The target is a nucleotide-binding domain containing protein from Kibdelosporangium philippinense.

Target sequence: MGAAKPGPLSLSSNPPLSGKAAVLACGPSEQVTAMINAGRPDVPLIRSTPERVPELALDLVERGCRRLVVAGTEASHAVVSALGITSGTIGELEDAGVPWIHTRDLALLLVPDGFGEPELFVDATAT

Starting nanobody binder, numbered sequentially along the chain: QVQLQESGGGLVQPGGSLRLSCAASGTTFSKYYLGWYRQAPGKERELVASIYPSGFTVYAESVEGRFTISRDNVKNTLYLQMNSLKPEDTAMYYCRDNERGSWGQGTQVTVSS

The two are predicted to dock like this:
């Protein structure tokens, strides 16, 4: 699976997920559909509710996720809070001007509700 | 017609400070993320700082520790406090409401000895 071989992504077990990207999305969107259609088996796409996103984000980071796309305004706030992040450094900007945010060991793309072009997630998770 | 108005720029010596302001008219800043950008002559416009509704702030590496973004909800104004200014901070500075994609007209900051 992809150039850097991730372990299987599992919410109930803990294989390492080093150097890989993941997407946490709340609700349906054109970006989620585009990820499914692009066939990206090396990038986990987890669809959930804002209430469950904090535990999912913590699990992904613990398992070695280094790039995390969070789709949804409420989900984005929940992830930042759960990870205890109060500040970050601006990295590359994606379409629509959404910045990658670098923290110590994790890059975050925090995408507000309804924001961006359909290809945003596919492009953001490309290697 | 732009609904955002930047102010507070000027000429300052290296090591000096400036405080930029961005006033929104016609509507209030909502819980959208807001940002300050800058553009030096011959360069592309770059994001300098953003503030998110939760109070989470992000900065370009080149300004981290020297610039502070903040918001006053009563005055409906976004601020950028710029300390320890360097010649490479010379640029036209713009605020942006990223949800709406609106830009202001800009305010010039020139850092020169």
């Amino acid at each position: 699976m992809g150039a850097a071989k991730p372990g299987p992504l599992s919410l109930s077990s803990n294989p390492p997920l080093s150097g890989k990207a993941a997407v946490l999305a709340c609700g349906p969107s054109e970006q989620v559909t585009a990820m499914i259609n692009a066939g990206r088996p090396d990038v986990p796409l987890i669809r959930s509710t804002p209430e469950r996103v904090p535990e999912l984000a913590l699990d992904l980071v613990e398992r070695g996720c280094r790039r995390l796309v969070v789709a949804g305004t409420e989900a984005s706030h929940a992830v930042v809070s759960a990870l205890g992040i109060t500040s970050g450094t601006i990295g590359e900007l994606e379409d629509a001007g959404v910045p990658w945010i670098h923290t110590r060991d994790l890059a975050l793309l925090l995408v507000p509700d309804g924001f961006g072009e359909p290809e945003l997630f596919v492009d953001a998770t490309a290697t | 017609q732009v609904q955002l108005q930047e102010s507070g720029g000027g000429l300052v010596q290296p090591g000096g400070s400036l405080r930029l302001s961005c006033a929104a008219s016609g509507t209030t800043f909502s819980k959208y993320y807001l940002g300050w950008y800058r553009q030096a002559p011959g360069k592309e416009r770059e994001l300098v700082a953003s503030i998110y509704p939760s109070g989470f702030t992000v900065y370009a590496e080149s300004v981290e520790g020297r610039f502070t973004i903040s918001r006053d909800n009563v005055k409906n104004t976004l601020y950028l406090q710029m300390n320890s200014l360097k010649p490479e901070d010379t640029a036209m500075y713009y605020c942006r409401d990223n949800e709406r994609g609106s830009w202001g007209q800009g305010t010039q900051v020139t850092v020169s000895s």

Every structure and change in binding here comes from a computer model judging predicted interfaces, and none is measured.

## Round 1: position 56

What happens when the binder's phenylalanine 56 changes to tryptophan? In the starting design, our first parent, this CDR2 residue rests against a largely hydrophobic target patch of Val80, Ile85, Thr86, Ser87, Ile101 and Leu110.

The change is predicted to diminish binding sharply. The model cannot place the variant reliably, perhaps because the double ring is too bulky for the patch. The parent stays.

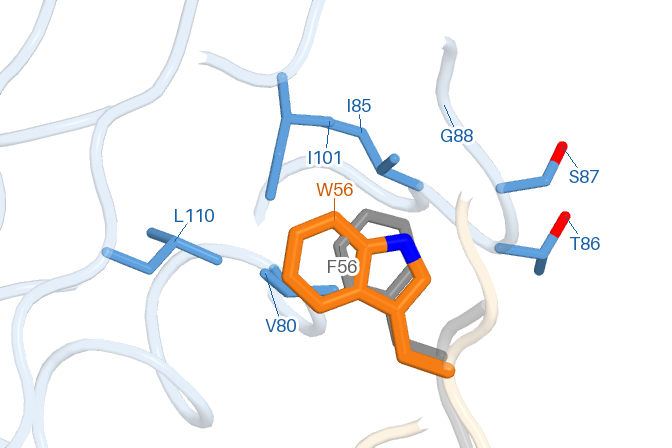
Phenylalanine 56 to tryptophan, laid onto the parent's pose near target Val80, Ile85 and Ile101, with the old side chain gray, the new one orange and target residues blue. These views use one predicted model apiece and draw its polar contacts as dashes; a bond that most other predictions lack is treated as absent in the text.

## Round 2: positions 52 and 57

How does the binder respond to tyrosine 52 to isoleucine with threonine 57 to isoleucine? Both lie in CDR2, where Tyr52 touches target Ile101 and Thr57 forms a backbone hydrogen bond with target Gly88.

Predicted binding hardly moves, so the parent stays. Ile52 still meets Ile101, but Ile57 makes no lasting contact and binder Phe56 loses target Leu110. Binder Asn98 gains a hydrogen bond to the backbone of target Gly97, which may offset the losses.

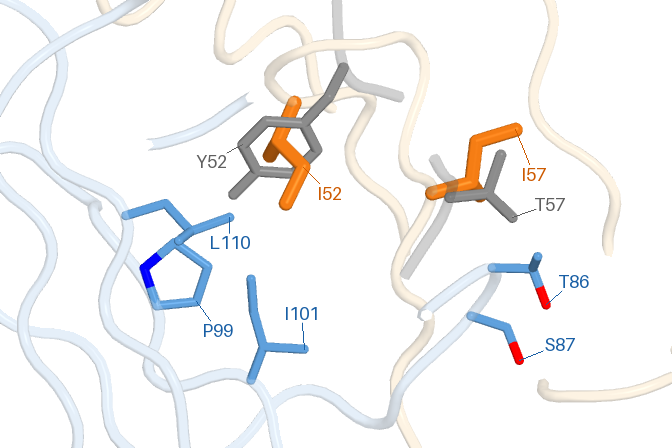
Tyrosine 52 to isoleucine and threonine 57 to isoleucine, near target Thr86, Ser87 and Ile101.

## Round 3: positions 33 and 58

What follows from tyrosine 33 to arginine with valine 58 to isoleucine? The binder's Tyr33, in CDR1, hydrogen bonds to the backbone of target Gly97 and touches Pro99. Its Val58, in CDR2, lies against target Gly88, Ile90 and Ile101.

The pair is predicted to boost binding greatly, and this variant becomes the parent. Arg33 only grazes target Gly97, Pro99 and Pro112, Ile58 keeps valine's partners, and binder Thr57 adds a backbone hydrogen bond with target Thr86. Isoleucine's extra carbon may fill the hydrophobic surface better, though neither change is tested alone.

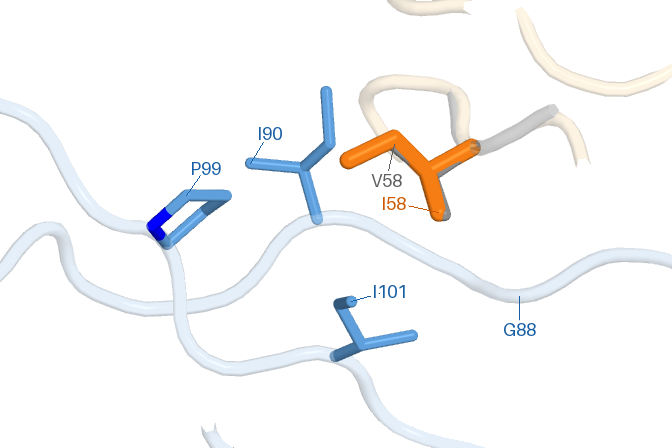
Valine 58 to isoleucine, beside target Gly88, Ile90, Pro99 and Ile101.

## Round 4: positions 28 and 56

What about threonine 28 to isoleucine with phenylalanine 56 to leucine? The binder's Thr28, in CDR1, has no consistent target partner, while Phe56 meets target Val80, Ile85, Thr86, Ser87 and Ile101.

Together they are predicted to boost binding, and both pass into the new parent. Ile28 also stays clear of the target, and Leu56 keeps the ring's contacts except Ile101. A smaller, flexible hydrophobic side chain may settle more easily here, but a contribution from Ile28 cannot be excluded.

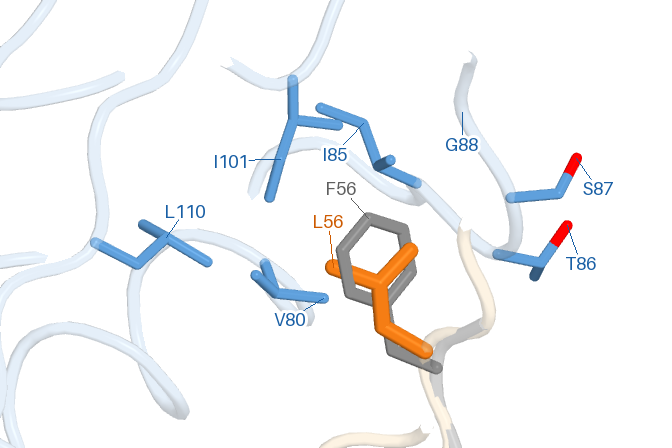
Phenylalanine 56 to leucine, among target Val80, Ile85, Thr86, Ser87 and Ile101.

## Round 5: positions 52 and 59

How do tyrosine 52 to leucine and tyrosine 59 to alanine fare together? The binder's Tyr52 now contacts target Ile101 and Leu110, and its Tyr59, also in CDR2, forms backbone hydrogen bonds with target Gly88 and Ile90.

These changes are predicted to diminish binding and are dropped. Ala59 preserves the backbone bonds, whereas Leu52 loses Ile101 and only brushes Leu110. Thinner hydrophobic contact is a plausible cause, although removing the ring at 59 may also matter.

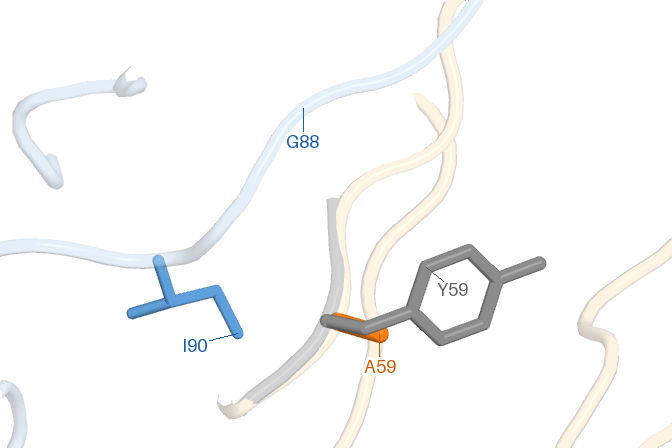
Tyrosine 59 to alanine beside target Gly88 and Ile90, with the old binder laid onto the new pose.

## Round 6: positions 59 and 99

What comes of tyrosine 59 to proline with glutamate 99 to methionine? The binder's Tyr59 pairs with the backbone of target Gly88 and Ile90, and its Glu99, in CDR3, touches target Pro112.

A steep fall in binding is predicted, and the parent stays. No dependable arrangement of the complex emerges. Proline lacks a backbone amide hydrogen and so probably disrupts the pairing, though methionine's share is unknown.

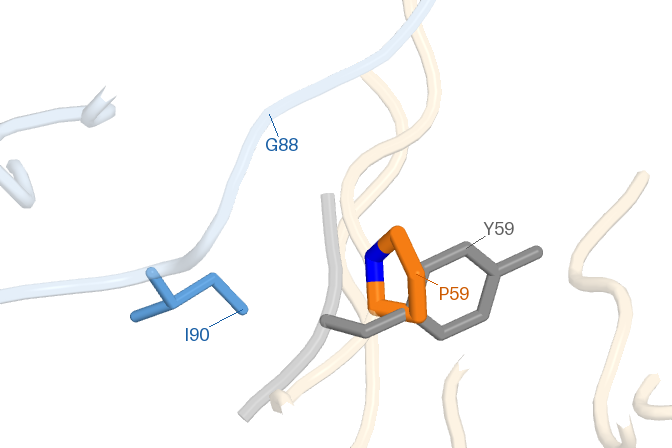
Tyrosine 59 to proline, near target Gly88 and Ile90.

## Round 7: position 99

What does glutamate 99 to tyrosine do on its own? The binder's glutamate sits against target Pro112.

Predicted binding is essentially unchanged, and the change is not kept. Tyr99 skims target Phe115, while binder Arg33 settles against target Pro99. Since a charged side chain and an aromatic one serve about equally, this position probably contributes little.

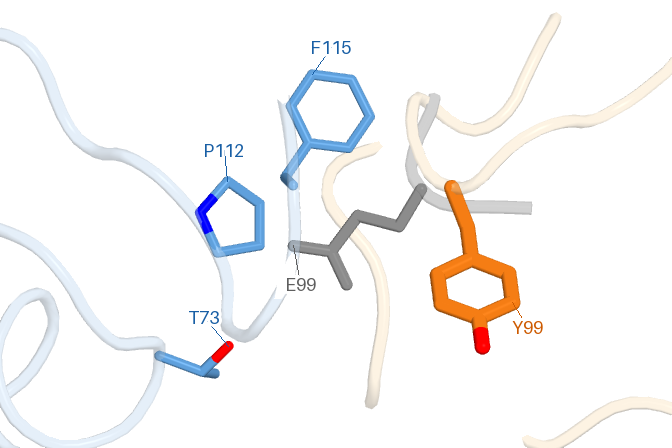
Glutamate 99 to tyrosine, with target Thr73, Pro112 and Phe115.

## Round 8: position 56

Where does leucine 56 to tyrosine lead? The binder's leucine nestles against target Val80, Ile85, Thr86 and Ser87.

Tyrosine is predicted to diminish binding severely, so leucine stays. The model finds no convincing way to dock the variant. Phenylalanine could occupy this site, which suggests that the added hydroxyl is too long or too polar for it.

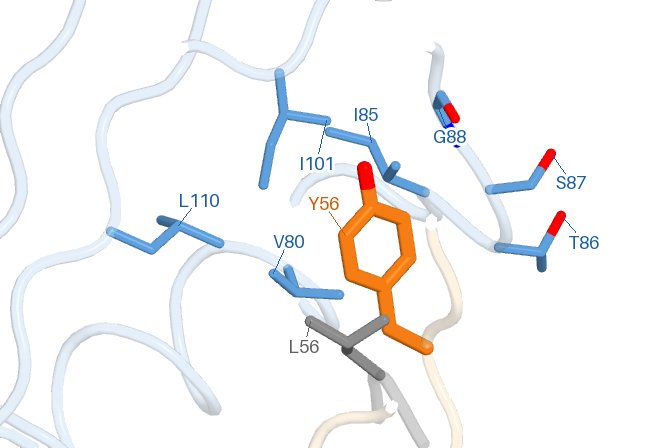
Leucine 56 to tyrosine, near target Val80, Ile85, Thr86 and Ser87.

## Round 9: position 33

What is the effect of arginine 33 to threonine? The binder's arginine lightly brushes target Gly97, Val98 and Pro99.

The model predicts about the same binding, and the parent keeps arginine. Thr33 has no stable contact with the target, so arginine's charge and reach appear dispensable. The gain in round 3 may therefore owe more to Ile58, or to the removal of Tyr33.

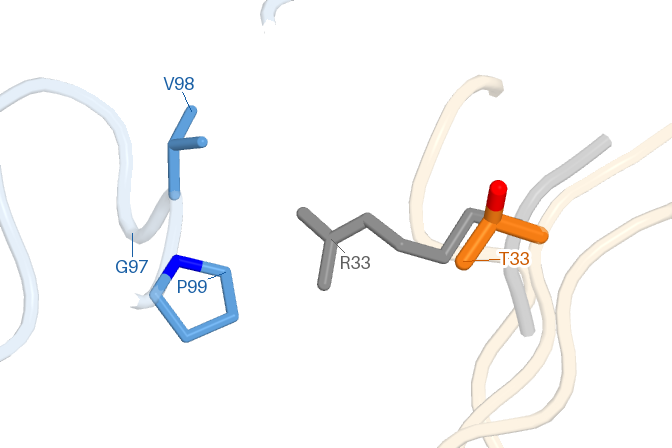
Arginine 33 to threonine, near target Gly97, Val98 and Pro99.

## Round 10: position 56

How does leucine 56 to threonine turn out? Again the binder's leucine starts against target Val80, Ile85, Thr86 and Ser87.

This change is predicted to diminish binding greatly and is discarded. Thr56 loses Ser87 but hydrogen bonds to the backbone of Ile85. Binder Pro53 replaces Ser54 against target His77, and binder Arg33 reaches target Pro112. The new bond apparently cannot repay the loss of leucine's hydrophobic bulk.

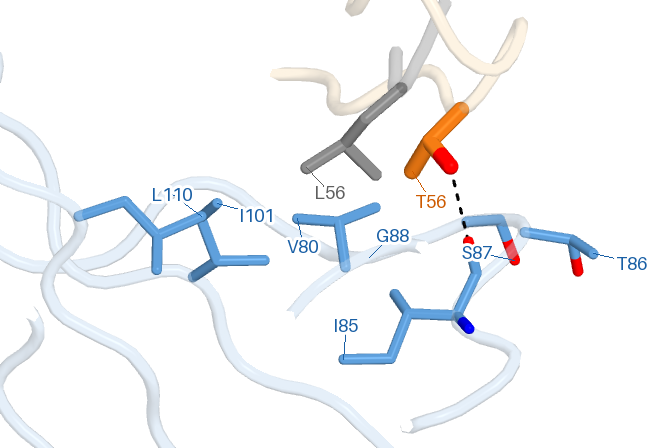
Leucine 56 to threonine, among target Val80, Ile85, Thr86 and Ser87.

## Round 11: positions 54 and 98

What happens with serine 54 to leucine and asparagine 98 to arginine? The binder's Ser54, in CDR2, touches His77 on a target helix, and its Asn98, in CDR3, just reaches target Phe115.

Binding is predicted to hold level, and neither change is carried forward. Leu54 still meets only His77, and Arg98 hydrogen bonds to the backbone of target Gly97. Binder Arg33 and Pro53 pick up target Pro112 and His77, respectively. The added contacts do not explain the flat result.

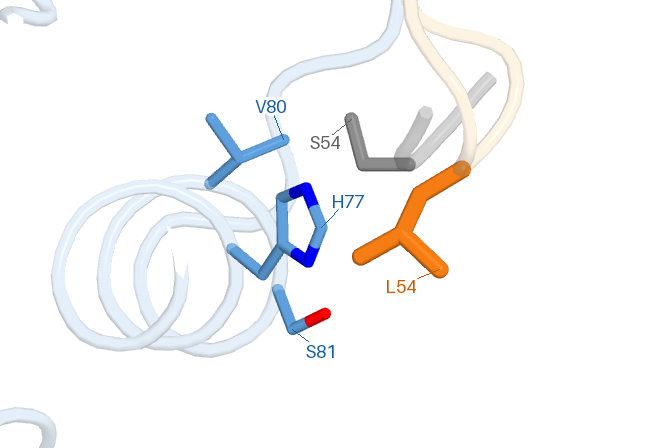
Serine 54 to leucine, near target His77, Val80 and Ser81.

## Round 12: position 59

What does tyrosine 59 to phenylalanine do? The binder's tyrosine holds target Gly88 and Ile90 through backbone hydrogen bonds.

No appreciable difference in binding is predicted, so tyrosine stays. Phe59 makes the same bonds, which suggests that the hydroxyl is unnecessary. Whether the ring matters remains open.

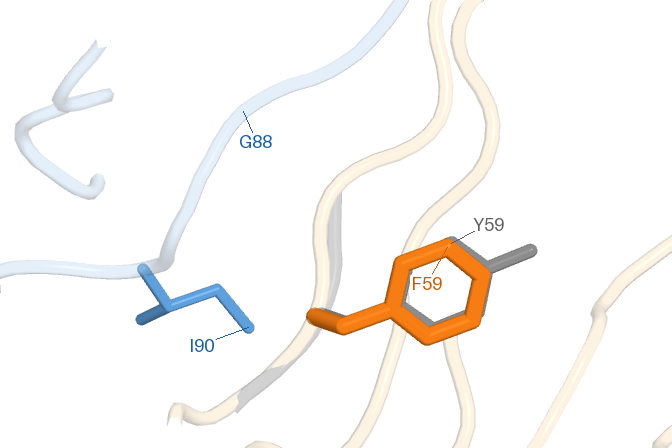
Tyrosine 59 to phenylalanine, beside target Gly88 and Ile90.

## Round 13: positions 52 and 57

How does the binder take tyrosine 52 to serine with threonine 57 to valine? Its Tyr52 covers target Ile101 and Leu110, and its Thr57 pairs with the backbone of target Thr86 and Gly88.

The combination is predicted to diminish binding heavily, and the parent stands. The variant's placement on the target is uncertain. Valine resembles threonine in shape, so the likelier cause is that small, polar serine leaves the hydrophobic surface uncovered, though the changes are not separated.

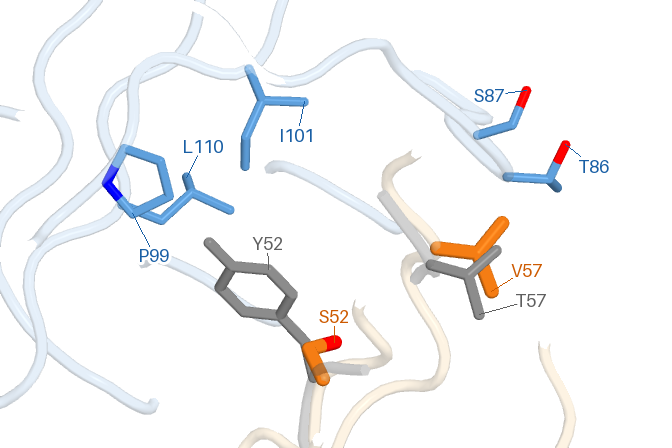
Tyrosine 52 to serine and threonine 57 to valine, near target Thr86, Ser87, Ile101 and Leu110.

## Round 14: positions 56 and 59

What results from leucine 56 to phenylalanine with tyrosine 59 to serine? The binder's Leu56 touches target Val80, Ile85, Thr86 and Ser87, while its Tyr59 bonds to the backbone of target Gly88 and Ile90.

Predicted binding drops a long way, and both changes are set aside. Phe56 regains target Ile101 and Ser59 keeps the backbone bonds, so the contacts do not explain the loss. Reversing part of round 4 may contribute, as may losing a ring at 59 that could steady the binder's own strand.

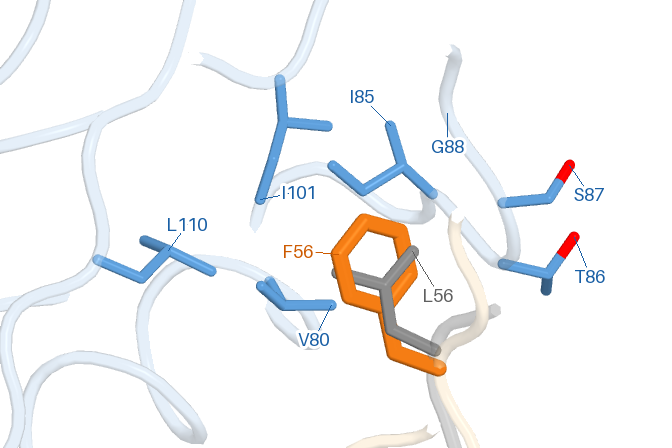
Leucine 56 to phenylalanine, among target Val80, Ile85, Ser87 and Ile101.

## Round 15: positions 52 and 57

What about tyrosine 52 to aspartate with threonine 57 to valine? In the parent, Tyr52 lies on target Ile101 and Leu110, and Thr57 bonds to the backbone of target Thr86 and Gly88.

The model expects these changes to diminish binding strongly, so the parent remains. Val57 keeps the backbone bonds and adds target Ser87, and binder Glu61 meets target Thr89. Asp52, however, leaves both hydrophobic partners and only grazes target His77. This points to position 52, where a short, charged side chain is probably a poor match.

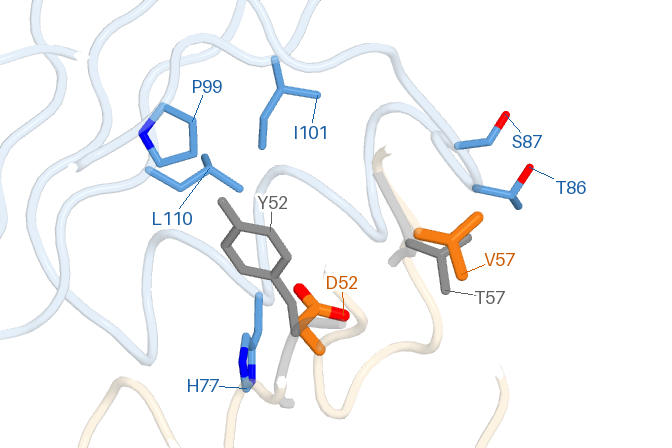
Tyrosine 52 to aspartate and threonine 57 to valine, with target His77, Ser87, Ile101 and Leu110.

## Round 16: position 54

How does serine 54 to phenylalanine fare? The binder's serine touches only target His77.

Phenylalanine is predicted to boost binding, and the variant becomes the parent. The ring spreads across Ser76, His77 and Val80 of the target helix. Its broad, flat face probably covers surface that neither serine nor the leucine of round 11 reaches.

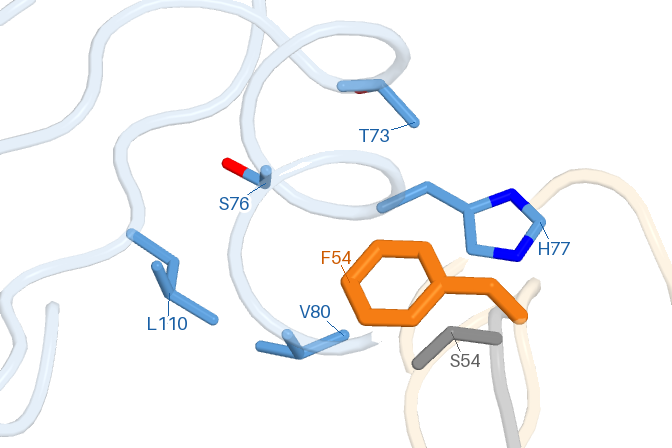
Serine 54 to phenylalanine, beside target Ser76, His77 and Val80.

## Round 17: positions 56 and 58

What follows from leucine 56 to isoleucine with isoleucine 58 to phenylalanine? The binder's Leu56 now contacts target Ile85, Thr86 and Ser87, and its Ile58 contacts target Gly88, Ile90, Pro99 and Ile101.

A large loss of binding is predicted, and the parent is retained. The binder shifts, leaving Ile56 against only Val80, while Phe58 trades Pro99 for Ser87. Binder Thr57 loses its backbone bonds and Tyr52 loses target Ile101, although binder Leu47 and Asn98 gain target Leu93 and Phe115, respectively. The altered branching at 56 or the bulk at 58 may pry the paired backbones apart.

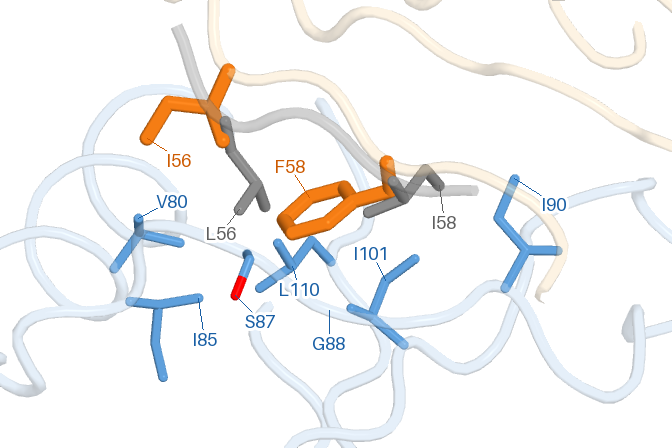
Leucine 56 to isoleucine and isoleucine 58 to phenylalanine, near target Val80, Ser87, Gly88, Ile90 and Ile101.

## Round 18: position 56

What does leucine 56 to histidine do? The binder's leucine lies against target Ile85, Thr86 and Ser87.

Histidine is predicted to diminish binding drastically and is not kept. The model cannot settle on a position for the binder. As with tyrosine, a rigid ring bearing polar atoms seems ill suited to this patch.

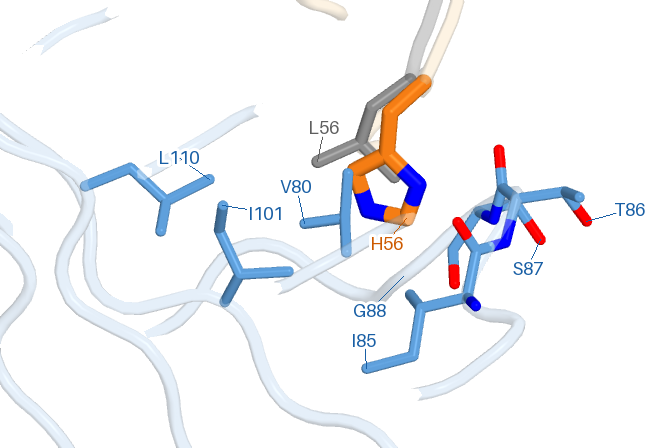
Leucine 56 to histidine, laid onto the parent's pose near target Ile85, Thr86 and Ser87.

## What this target wants

The best design is the parent from round 16, with a confidently modelled interface and predicted binding far above the start. It carries threonine 28 to isoleucine, tyrosine 33 to arginine, serine 54 to phenylalanine, phenylalanine 56 to leucine and valine 58 to isoleucine.

Final sequence: QVQLQESGGGLVQPGGSLRLSCAASGTIFSKYRLGWYRQAPGKERELVASIYPFGLTIYAESVEGRFTISRDNVKNTLYLQMNSLKPEDTAMYYCRDNERGSWGQGTQVTVSS

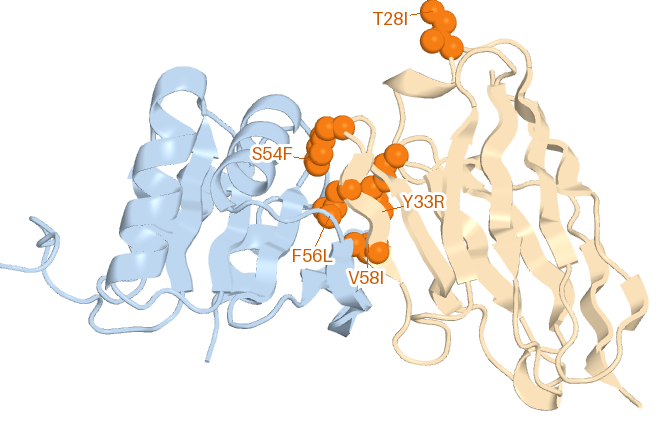
The whole final complex, with the target pale blue, the binder pale orange and side chains that differ from the start as orange spheres.

The predictions favor an interface carried by CDR2, with the backbone of binder residues 57 and 59 paired to target Thr86, Gly88 and Ile90. Around that pairing they favor hydrophobic side chains of fitting shape: Tyr52 over target Ile101 and Leu110, Phe54 along the helix at His77, Leu56 beside Ile85, and Ile58 against Ile90, Pro99 and Ile101. Position 59 does equally well with tyrosine or phenylalanine. The binder's framework adds Leu47 against target Ile90 and Pro99, and Glu64 hydrogen bonded to target Thr89, though neither is varied. Binder positions 33 and 99 appear more forgiving.

The predictions most clearly disfavor oversized or polar residues at binder position 56. From paired changes, they also caution against small polar or charged residues at 52, proline or small side chains at 59, and isoleucine at 56 combined with phenylalanine at 58.